A helical minibinder against a bacterial ArsR/SmtB family metalloregulator

The starting design was a 69-residue minibinder that laid two helices against a largely helical bacterial transcription factor of the ArsR/SmtB metalloregulator family.

Target: MQNEAALFKVLSDQTRLRMAVLLASHGETCVCRLAEALDEPDYKVSRHLGIMRSSGMVEARREGTWMYYKLVEPRHRLEECLQGCFRDCLAKHKTIKADMNRLEKATCAK

Starting binder: MTPQQIQQQIRELLLYFLDAAAVLLEFFREDDSEEGQEALRKLQRKLAEMDAIVQELVDEARRKIAEMQ

Modelled complex:
Amino acid sequence: MQNEAALFKVLSDQTRLRMAVLLASHGETCVCRLAEALDEPDYKVSRHLGIMRSSGMVEARREGTWMYYKLVEPRHRLEECLQGCFRDCLAKHKTIKADMNRLEKATCAK
Amino acid sequence: MTPQQIQQQIRELLLYFLDAAAVLLEFFREDDSEEGQEALRKLQRKLAEMDAIVQELVDEARRKIAEMQ
């Protein structure tokens, strides 16, 4: 029950919701591309990803100097349903389509 | 774990679910397009599914409290 509550608590923030939808739709993504997608500073995106990681929603992987994040594999029915909702309902919303377009065009230039 | 701790977990689950549902629904508040309306209907079905799962969790927790008494 605490794991499920933690997922919902994380998603009560619209920025974290947008990131969760991007990760569900695009897959594993680095901080820079997420920041460009959301048009937000890297430090704010990193803070949100830290909150999402602490809740157990995402996992991180280091590759060289880059940190990559992805949604965890669903651990229960609720998480399966929630991740399906991201892909099937929210990913089609105009806000998320715009976020995804920026993510796909991200250059991550210094 | 005490009955009071389990009851607090029930309250938190329900509160956070309500808050998350509100944020999800707000996403579609002003989208009048056919595509937006179809997505809203899909969201409402998914929310109903999640609500049923949440109710199952609450029912299990309440049975556990009853067993402790």
């Amino acid at each position: 029950m605490q794991n499920e509550a933690a997922l919902f608590k994380v998603l009560s923030d619209q920025t974290r919701l947008r990131m969760a939808v991007l990760l569900a739709s695009h897959g594993e993504t680095c901080v820079c591309r997420l920041a460009e997608a959301l048009d937000e500073p890297d430090y704010k995106v990193s803070r949100h990803l830290g909150i999402m990681r602490s809740s157990g929603m995402v996992e991180a992987r280091r590759e060289g100097t880059w940190m990559y994040y992805k949604l965890v594999e669903p651990r229960h029915r609720l998480e399966e349903c929630l991740q399906g909702c991201f892909r099937d309902c929210l990913a089609k919303h105009k806000t998320i389509k715009a976020d995804m377009n920026r993510l796909e065009k991200a250059t991550c230039a210094k | 774990m005490t009955p009071q701790q389990i009851q607090q977990q029930i309250r938190e689950l329900l509160l956070y679910f309500l808050d998350a549902a509100a944020v999800l629904l707000e996403f579609f508040r002003e989208d009048d397009s056919e595509e937006g309306q179809e997505a809203l209907r899909k969201l409402q079905r998914k929310l109903a599914e999640m609500d049923a799962i949440v109710q199952e969790l609450v029912d299990e927790a309440r049975r556990k409290i009853a067993e402790m008494q």

Nothing here was measured; all structures and binding effects were computational predictions.

The binder's first helix ran along the target's N-terminal region, with L13, Y16, F17 and A20 gathered around target F8. Farther along, binder L24, F27 and F28 met a patch formed by target L17, L90 and H93. The second helix followed the target's C-terminal stretch, setting binder M50 against target L78, C81 and L82, while binder E56 and E35 formed salt bridges with target R77 and K97, respectively. Each mutant was made from the best design so far, the incumbent, and compared with it. All changes were in the binder.

1. L13I+I53R was predicted to bind less well than the incumbent, the starting design. Isoleucine at 13 kept target M1, A5 and F8 but lost E4. Arginine at 53 kept target L78 but lost R77, and the salt bridge from binder E56 to R77 disappeared. A positive charge beside that arginine may have been unwelcome, though either change could have caused the loss.

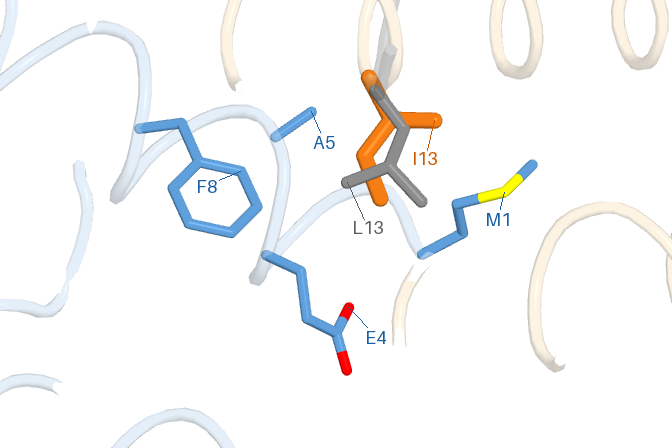
L13I beside target M1, E4, A5 and F8, with the old side chain gray, the new one orange and target residues blue, as in all close-ups. In every panel, a dashed line is a polar contact in that particular model; a bond that most other predictions lack is treated as absent in the text.

2. The F17N+A39Y mutant was a weaker predicted binder than the incumbent. Asparagine at 17 still touched target F8, but offered a small polar amide in place of an aromatic ring, a plausible cost. Binder A39 had only grazed target C89, whereas the tyrosine reached target K92. The like-charge approach of binder K42 to K92 also vanished, without rescuing the pair.

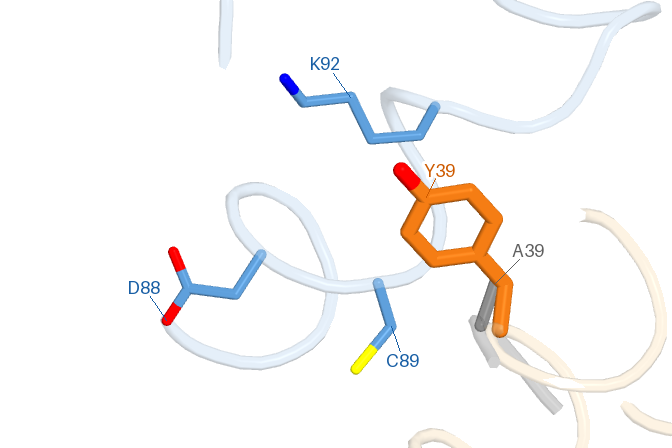
A39Y with target D88, C89 and K92.

3. The predicted effect of I53Y+V54E on binding was strongly unfavorable, and the mutant could not be placed reliably on the target. Binder I53 had rested against target R77 and L78, and V54 against target F8. Burying a carboxylate beside that phenylalanine would be expensive, although the bulkier tyrosine may also have interfered.

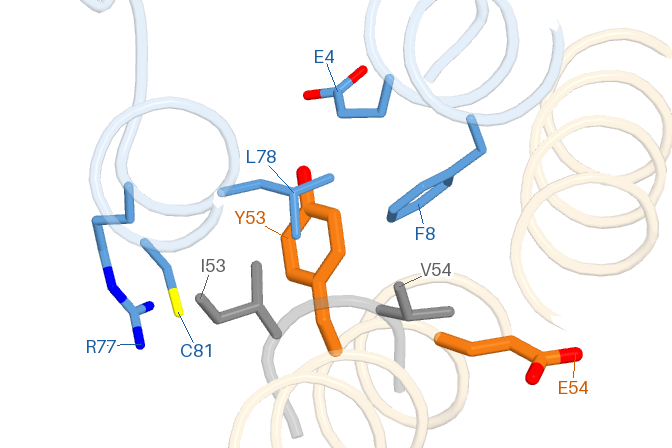
I53Y+V54E laid onto the earlier design's pose, with target E4, F8, R77, L78 and C81.

4. Introducing L13V+L57N impaired predicted binding. The shorter valine at 13 held target E4, A5 and F8 but no longer reached M1. Asparagine at 57 turned a packing contact with target E4 into a hydrogen bond and touched M1, while binder V54 picked up target L78. These additions apparently did not repay the nonpolar surface surrendered by the two leucines.

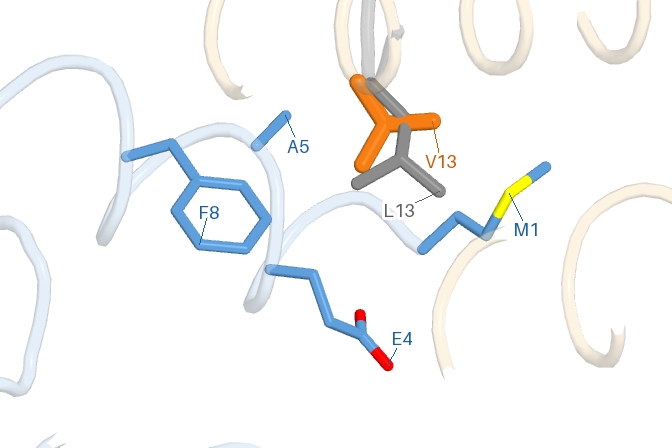
L13V with target M1, E4, A5 and F8.

5. For V23T+M50I, the prediction was improved binding. Isoleucine at 50 retained the methionine's contacts with target L78, C81 and L82 and added F8, linking the target's two helical regions. Threonine at 23 kept target S12 and added Q14, and a backbone hydrogen bond appeared between binder A20 and S12. Closer nonpolar packing and a better match to a polar edge could both have helped. Both changes were carried forward in the new incumbent.

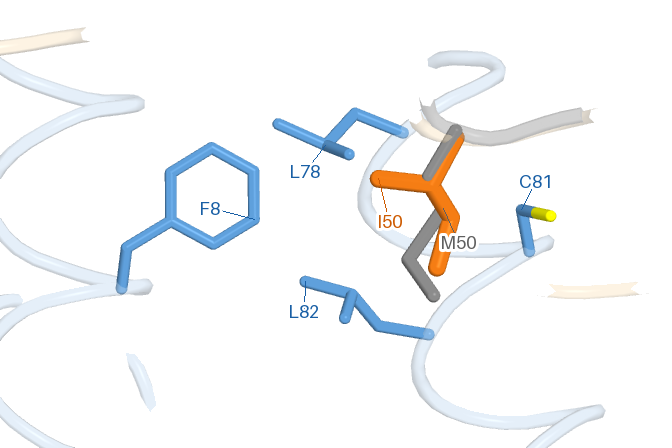
M50I with target F8, L78, C81 and L82.

6. With E26D+K42E, the complex was predicted to be about as tight as the incumbent's. Binder position 26 only brushed target Q14 with either acid. Glutamate at 42 turned a like-charge approach to target K92 into a salt bridge. That looked attractive, but water competes well for exposed charges, which may explain the lack of a net gain. Neither change was kept.

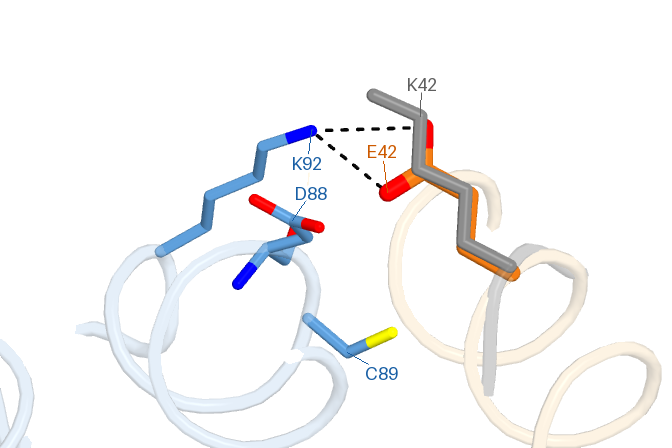
K42E with target D88, C89 and K92.

7. A39K+E49P produced a large loss in predicted binding, leaving no trustworthy model of the complex. Binder A39 had lain at the margin of target C89, and E49 against target C81. Proline lacks the amide hydrogen needed for helical bonding and could have distorted the second helix. The new lysine may also have been repelled by target K92.

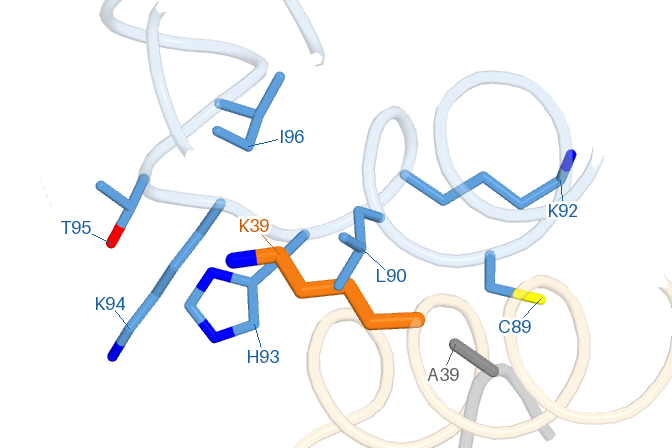
A39K laid onto the earlier design's pose, with target C89, L90, K92, H93 and I96 among the residues drawn.

8. The I10F+E35R mutant was a far weaker predicted binder than the incumbent. Phenylalanine at 10 touched target M1, just as isoleucine had. Arginine at 35 replaced the salt bridge to target K97 with a pairing of positive charges. Binder T23 also lost target Q14, and binder L43 lost target C89. Repulsion was the more obvious suspect, though the ring was not tested alone.

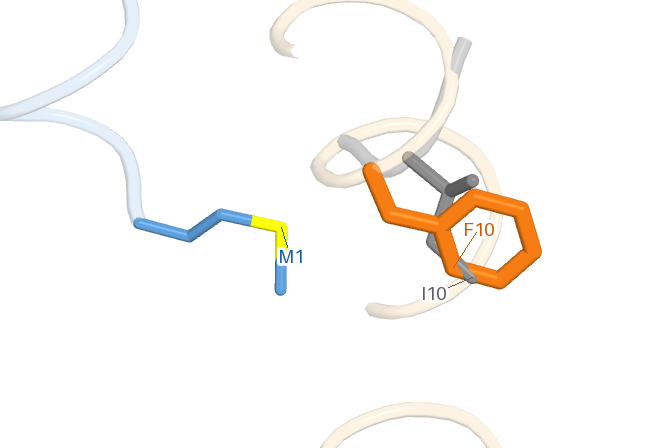
I10F beside target M1.

9. The computed effect of L13Y+I50T was strongly unfavorable, with no dependable binding arrangement. Binder L13 had fitted among target M1, E4, A5 and F8, and I50 among target F8, L78, C81 and L82. Tyrosine may have crowded the first site, while threonine put a smaller, polar group in the second, potentially disturbing both sides of F8.

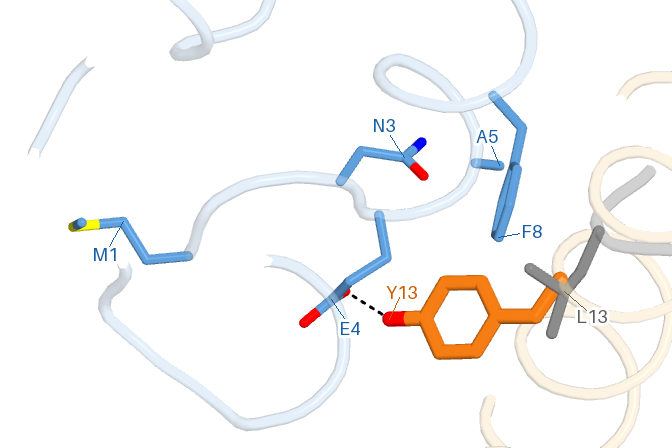
L13Y with target M1, N3, E4, A5 and F8.

10. Introducing L24D+E35K severely impaired predicted binding, and the binder's position became uncertain. Binder L24 had lain against target L17 and L90, nonpolar neighbors that could offer an aspartate nothing in return for shedding its water. Lysine at 35 also reversed the charge that had paired with target K97. Either change might have been enough.

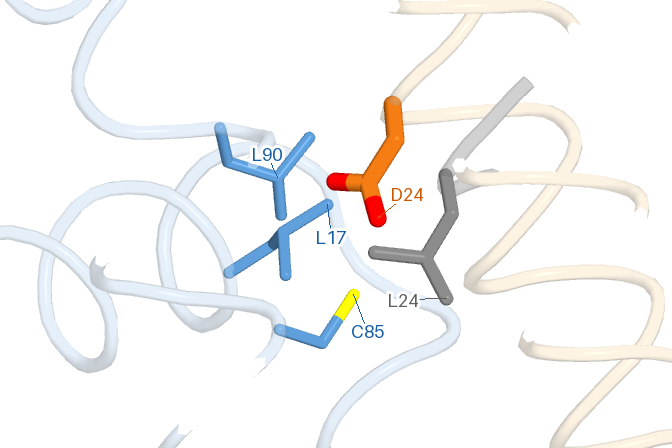
L24D laid onto the earlier design's pose, with target L17, C85 and L90.

11. For Y16F+D19N, predicted binding was essentially unchanged. Phenylalanine at 16 met target A5, F8 and K9 as tyrosine had, suggesting that the hydroxyl contributed little. Binder position 19 stayed at the fringe of target S12, charged or neutral. Binder A20 gained a contact with target L11, but the incumbent stood.

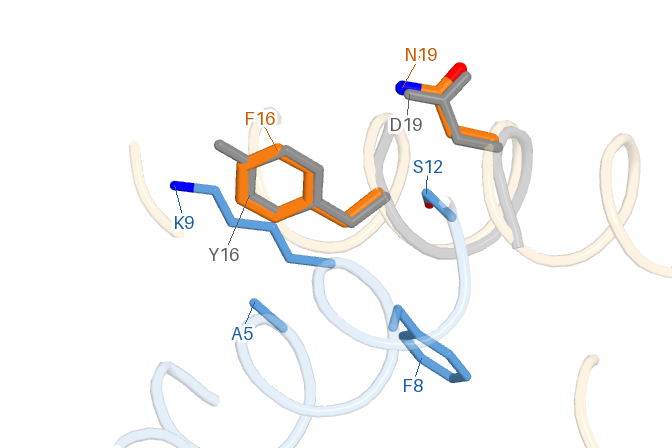
Y16F+D19N with target A5, F8, K9 and S12.

12. With L24M+K46V, the complex was predicted to be tighter. Methionine at 24 kept target L17 and L90, while valine at 46 kept target C85 and gave up the lysine's contact with C81. Nearby, binder A20 gained target L11 and binder T23 gained target L17. Flexible methionine may have let the first helix settle closer, and valine may have suited the cysteine surface better than a charged side chain. Their shares could not be separated, and both were carried forward in the new incumbent.

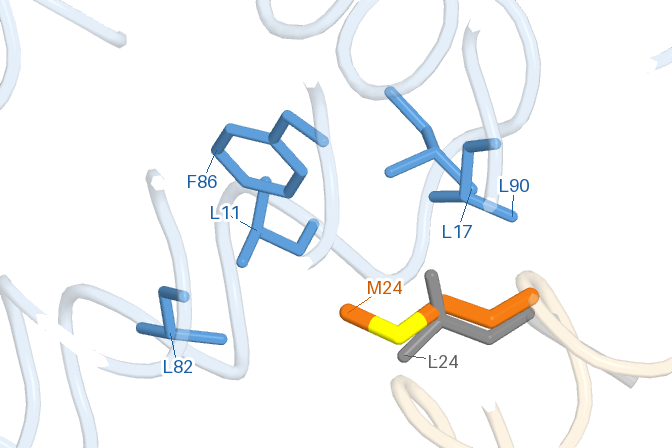
L24M with target L11, L17, L82, F86 and L90.

13. M24R+F28N brought a large predicted loss relative to the incumbent, and no convincing complex emerged. Binder M24 had covered target L17 and L90, and F28 had covered target L90 and H93. A charge and a small amide removed much of that nonpolar cover. Together with the aspartate mutant, this suggested that position 24 disfavored either charge, though neither was tried alone.

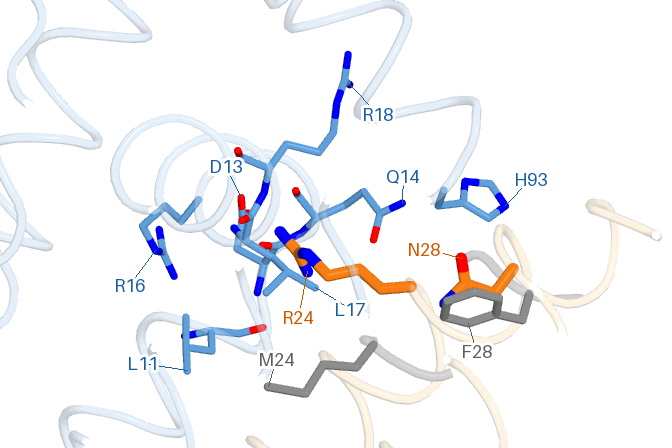
M24R+F28N laid onto the earlier design's pose, with target L11, Q14, L17, R18 and H93 among the residues drawn.

14. The Y16L+K42L mutant was predicted to be a far weaker binder and could not be positioned with confidence. Binder Y16 had lain across target A5, F8 and K9, while K42 had sat near target K92. Leucine would remove that like-charge pairing and could still offer a nonpolar surface at 16, so the contacts did not explain so large a loss.

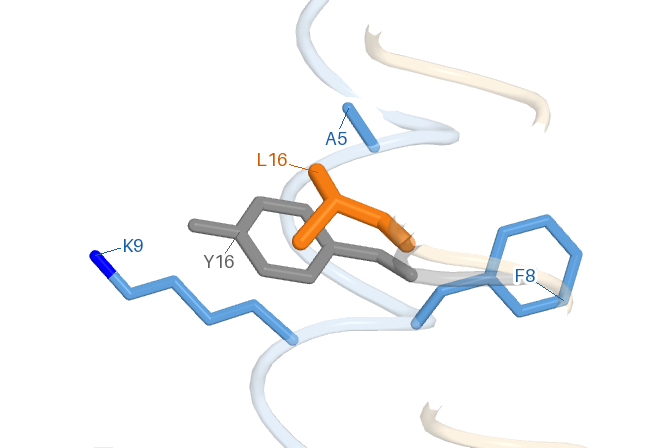
Y16L with target A5, F8 and K9.

15. The predicted effect of Q9E+F27M was roughly neutral. Glutamate at 9 added a hydrogen bond to its existing contact with target Q2. Methionine at 27 kept target L17, H93 and I96 and the backbone hydrogen bond to H93, but lost the ring's contacts with Q14, R18 and L90. Binder T23 gained a backbone hydrogen bond to target Q14, and binder L43 shifted from target C89 to L90. Gains and losses may have cancelled, and the incumbent remained.

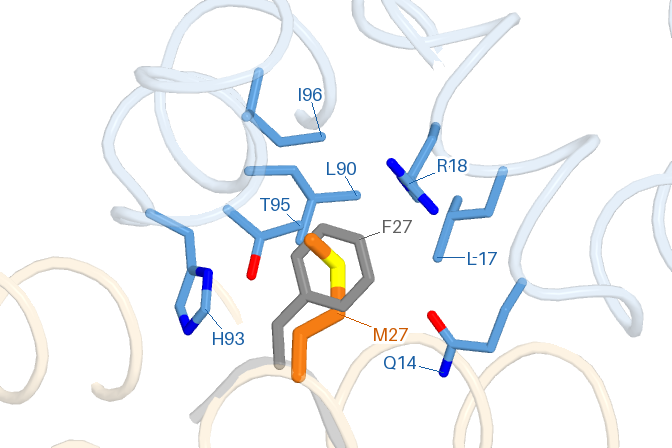
F27M with target Q14, L17, R18, L90, H93, T95 and I96.

16. Introducing E35D+V46Y had little effect on predicted binding. The shorter acid at 35 lost the salt bridge to target K97 and found no lasting partner. Where valine at 46 had touched only target C85, tyrosine spread over C81, G84, C85, D88 and C89 and hydrogen-bonded to D88. One change may have offset the other, or neither mattered much. The pair was not retained.

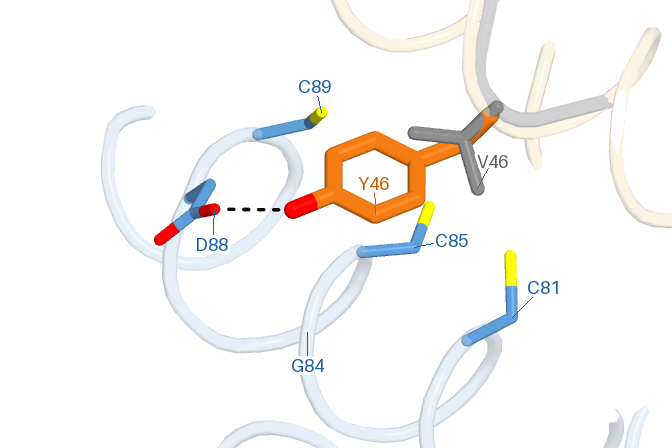
V46Y with target C81, G84, C85, D88 and C89.

17. For Y16N+A61S, predicted binding was about level with the incumbent, which stayed in place. Asparagine at 16 kept target F8 and K9 and hydrogen-bonded to the backbone of A5. Serine at 61 loosened the contact with target M1, and binder L43 lost target C89. A ring at 16 thus seemed dispensable, so its removal alone was a poor explanation for the Y16L+K42L result.

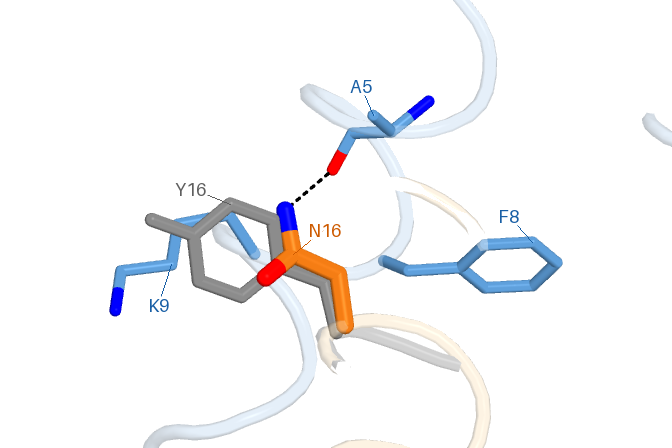
Y16N with target A5, F8 and K9.

18. With E35K+K42H, the complex was predicted to be far weaker. Lysine at 35 lost the salt bridge to target K97 and merely skimmed C89 and K92. Histidine at 42 left target K92 for C85 and C89. The binder appeared to shift: its F28, V46 and E49 gained target C89, F8 and R77, respectively, while its Q9 lost target Q2 and its I10 and L13 lost target M1. The charge reversal at 35 was again a plausible cause, though not isolated.

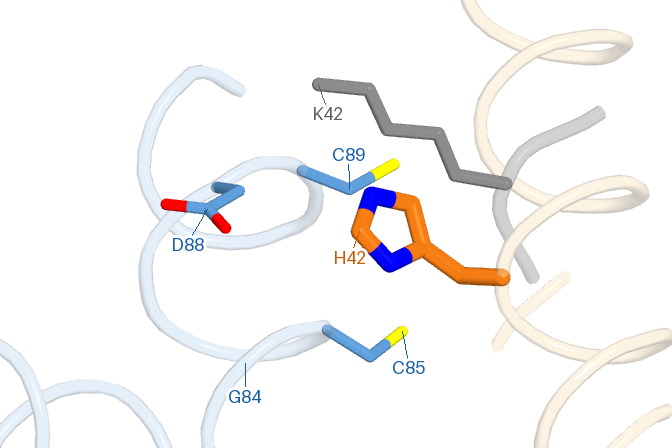
K42H with target G84, C85, D88 and C89, the old binder laid onto the new pose.

The best design was the one from mutant 12, carrying V23T+L24M+K46V+M50I. It was predicted to bind better than the start, with a confidently modelled interface that also included a hydrogen bond from binder D31 to target H93 and a salt bridge from binder E49 to target R77.

Final binder: MTPQQIQQQIRELLLYFLDAAATMLEFFREDDSEEGQEALRKLQRVLAEIDAIVQELVDEARRKIAEMQ

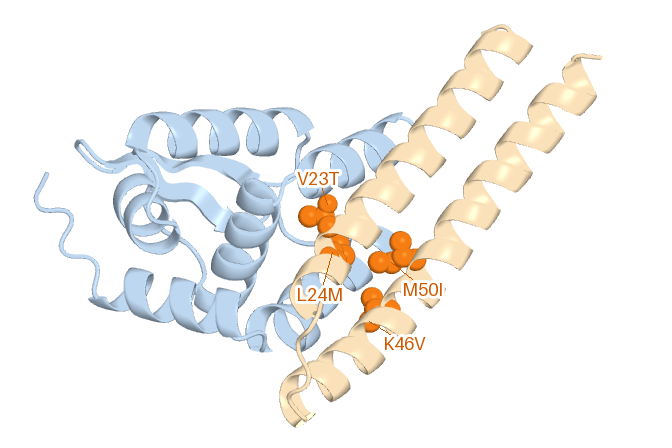
The whole final complex, with the target pale blue, the binder pale orange and side chains that differ from the start as orange spheres.

The predictions favored a binder that covered two nonpolar patches. Around target F8, L78, C81 and L82, they favored leucine at binder position 13, phenylalanine at 17, isoleucine at 50 and 53, and valine at 54. At target L17, L90 and H93, they favored methionine at binder 24 and phenylalanine at 28, with phenylalanine or methionine at 27. Threonine at binder 23 suited the edge by target S12, and valine at 46 the surface at target C85. Because changes came in pairs, these preferences remained inferences.

There was more latitude at the rim. Binder position 16 accepted tyrosine, phenylalanine or asparagine, and extra hydrogen bonds or a salt bridge to target K92 did not by their presence ensure a predicted gain. An acid was favored at binder 35, near target K97, since every mutant with a positive charge there fared far worse. The predictions also argued against charged or small polar side chains within the nonpolar patches, replacing binder L13, and putting proline inside the second helix.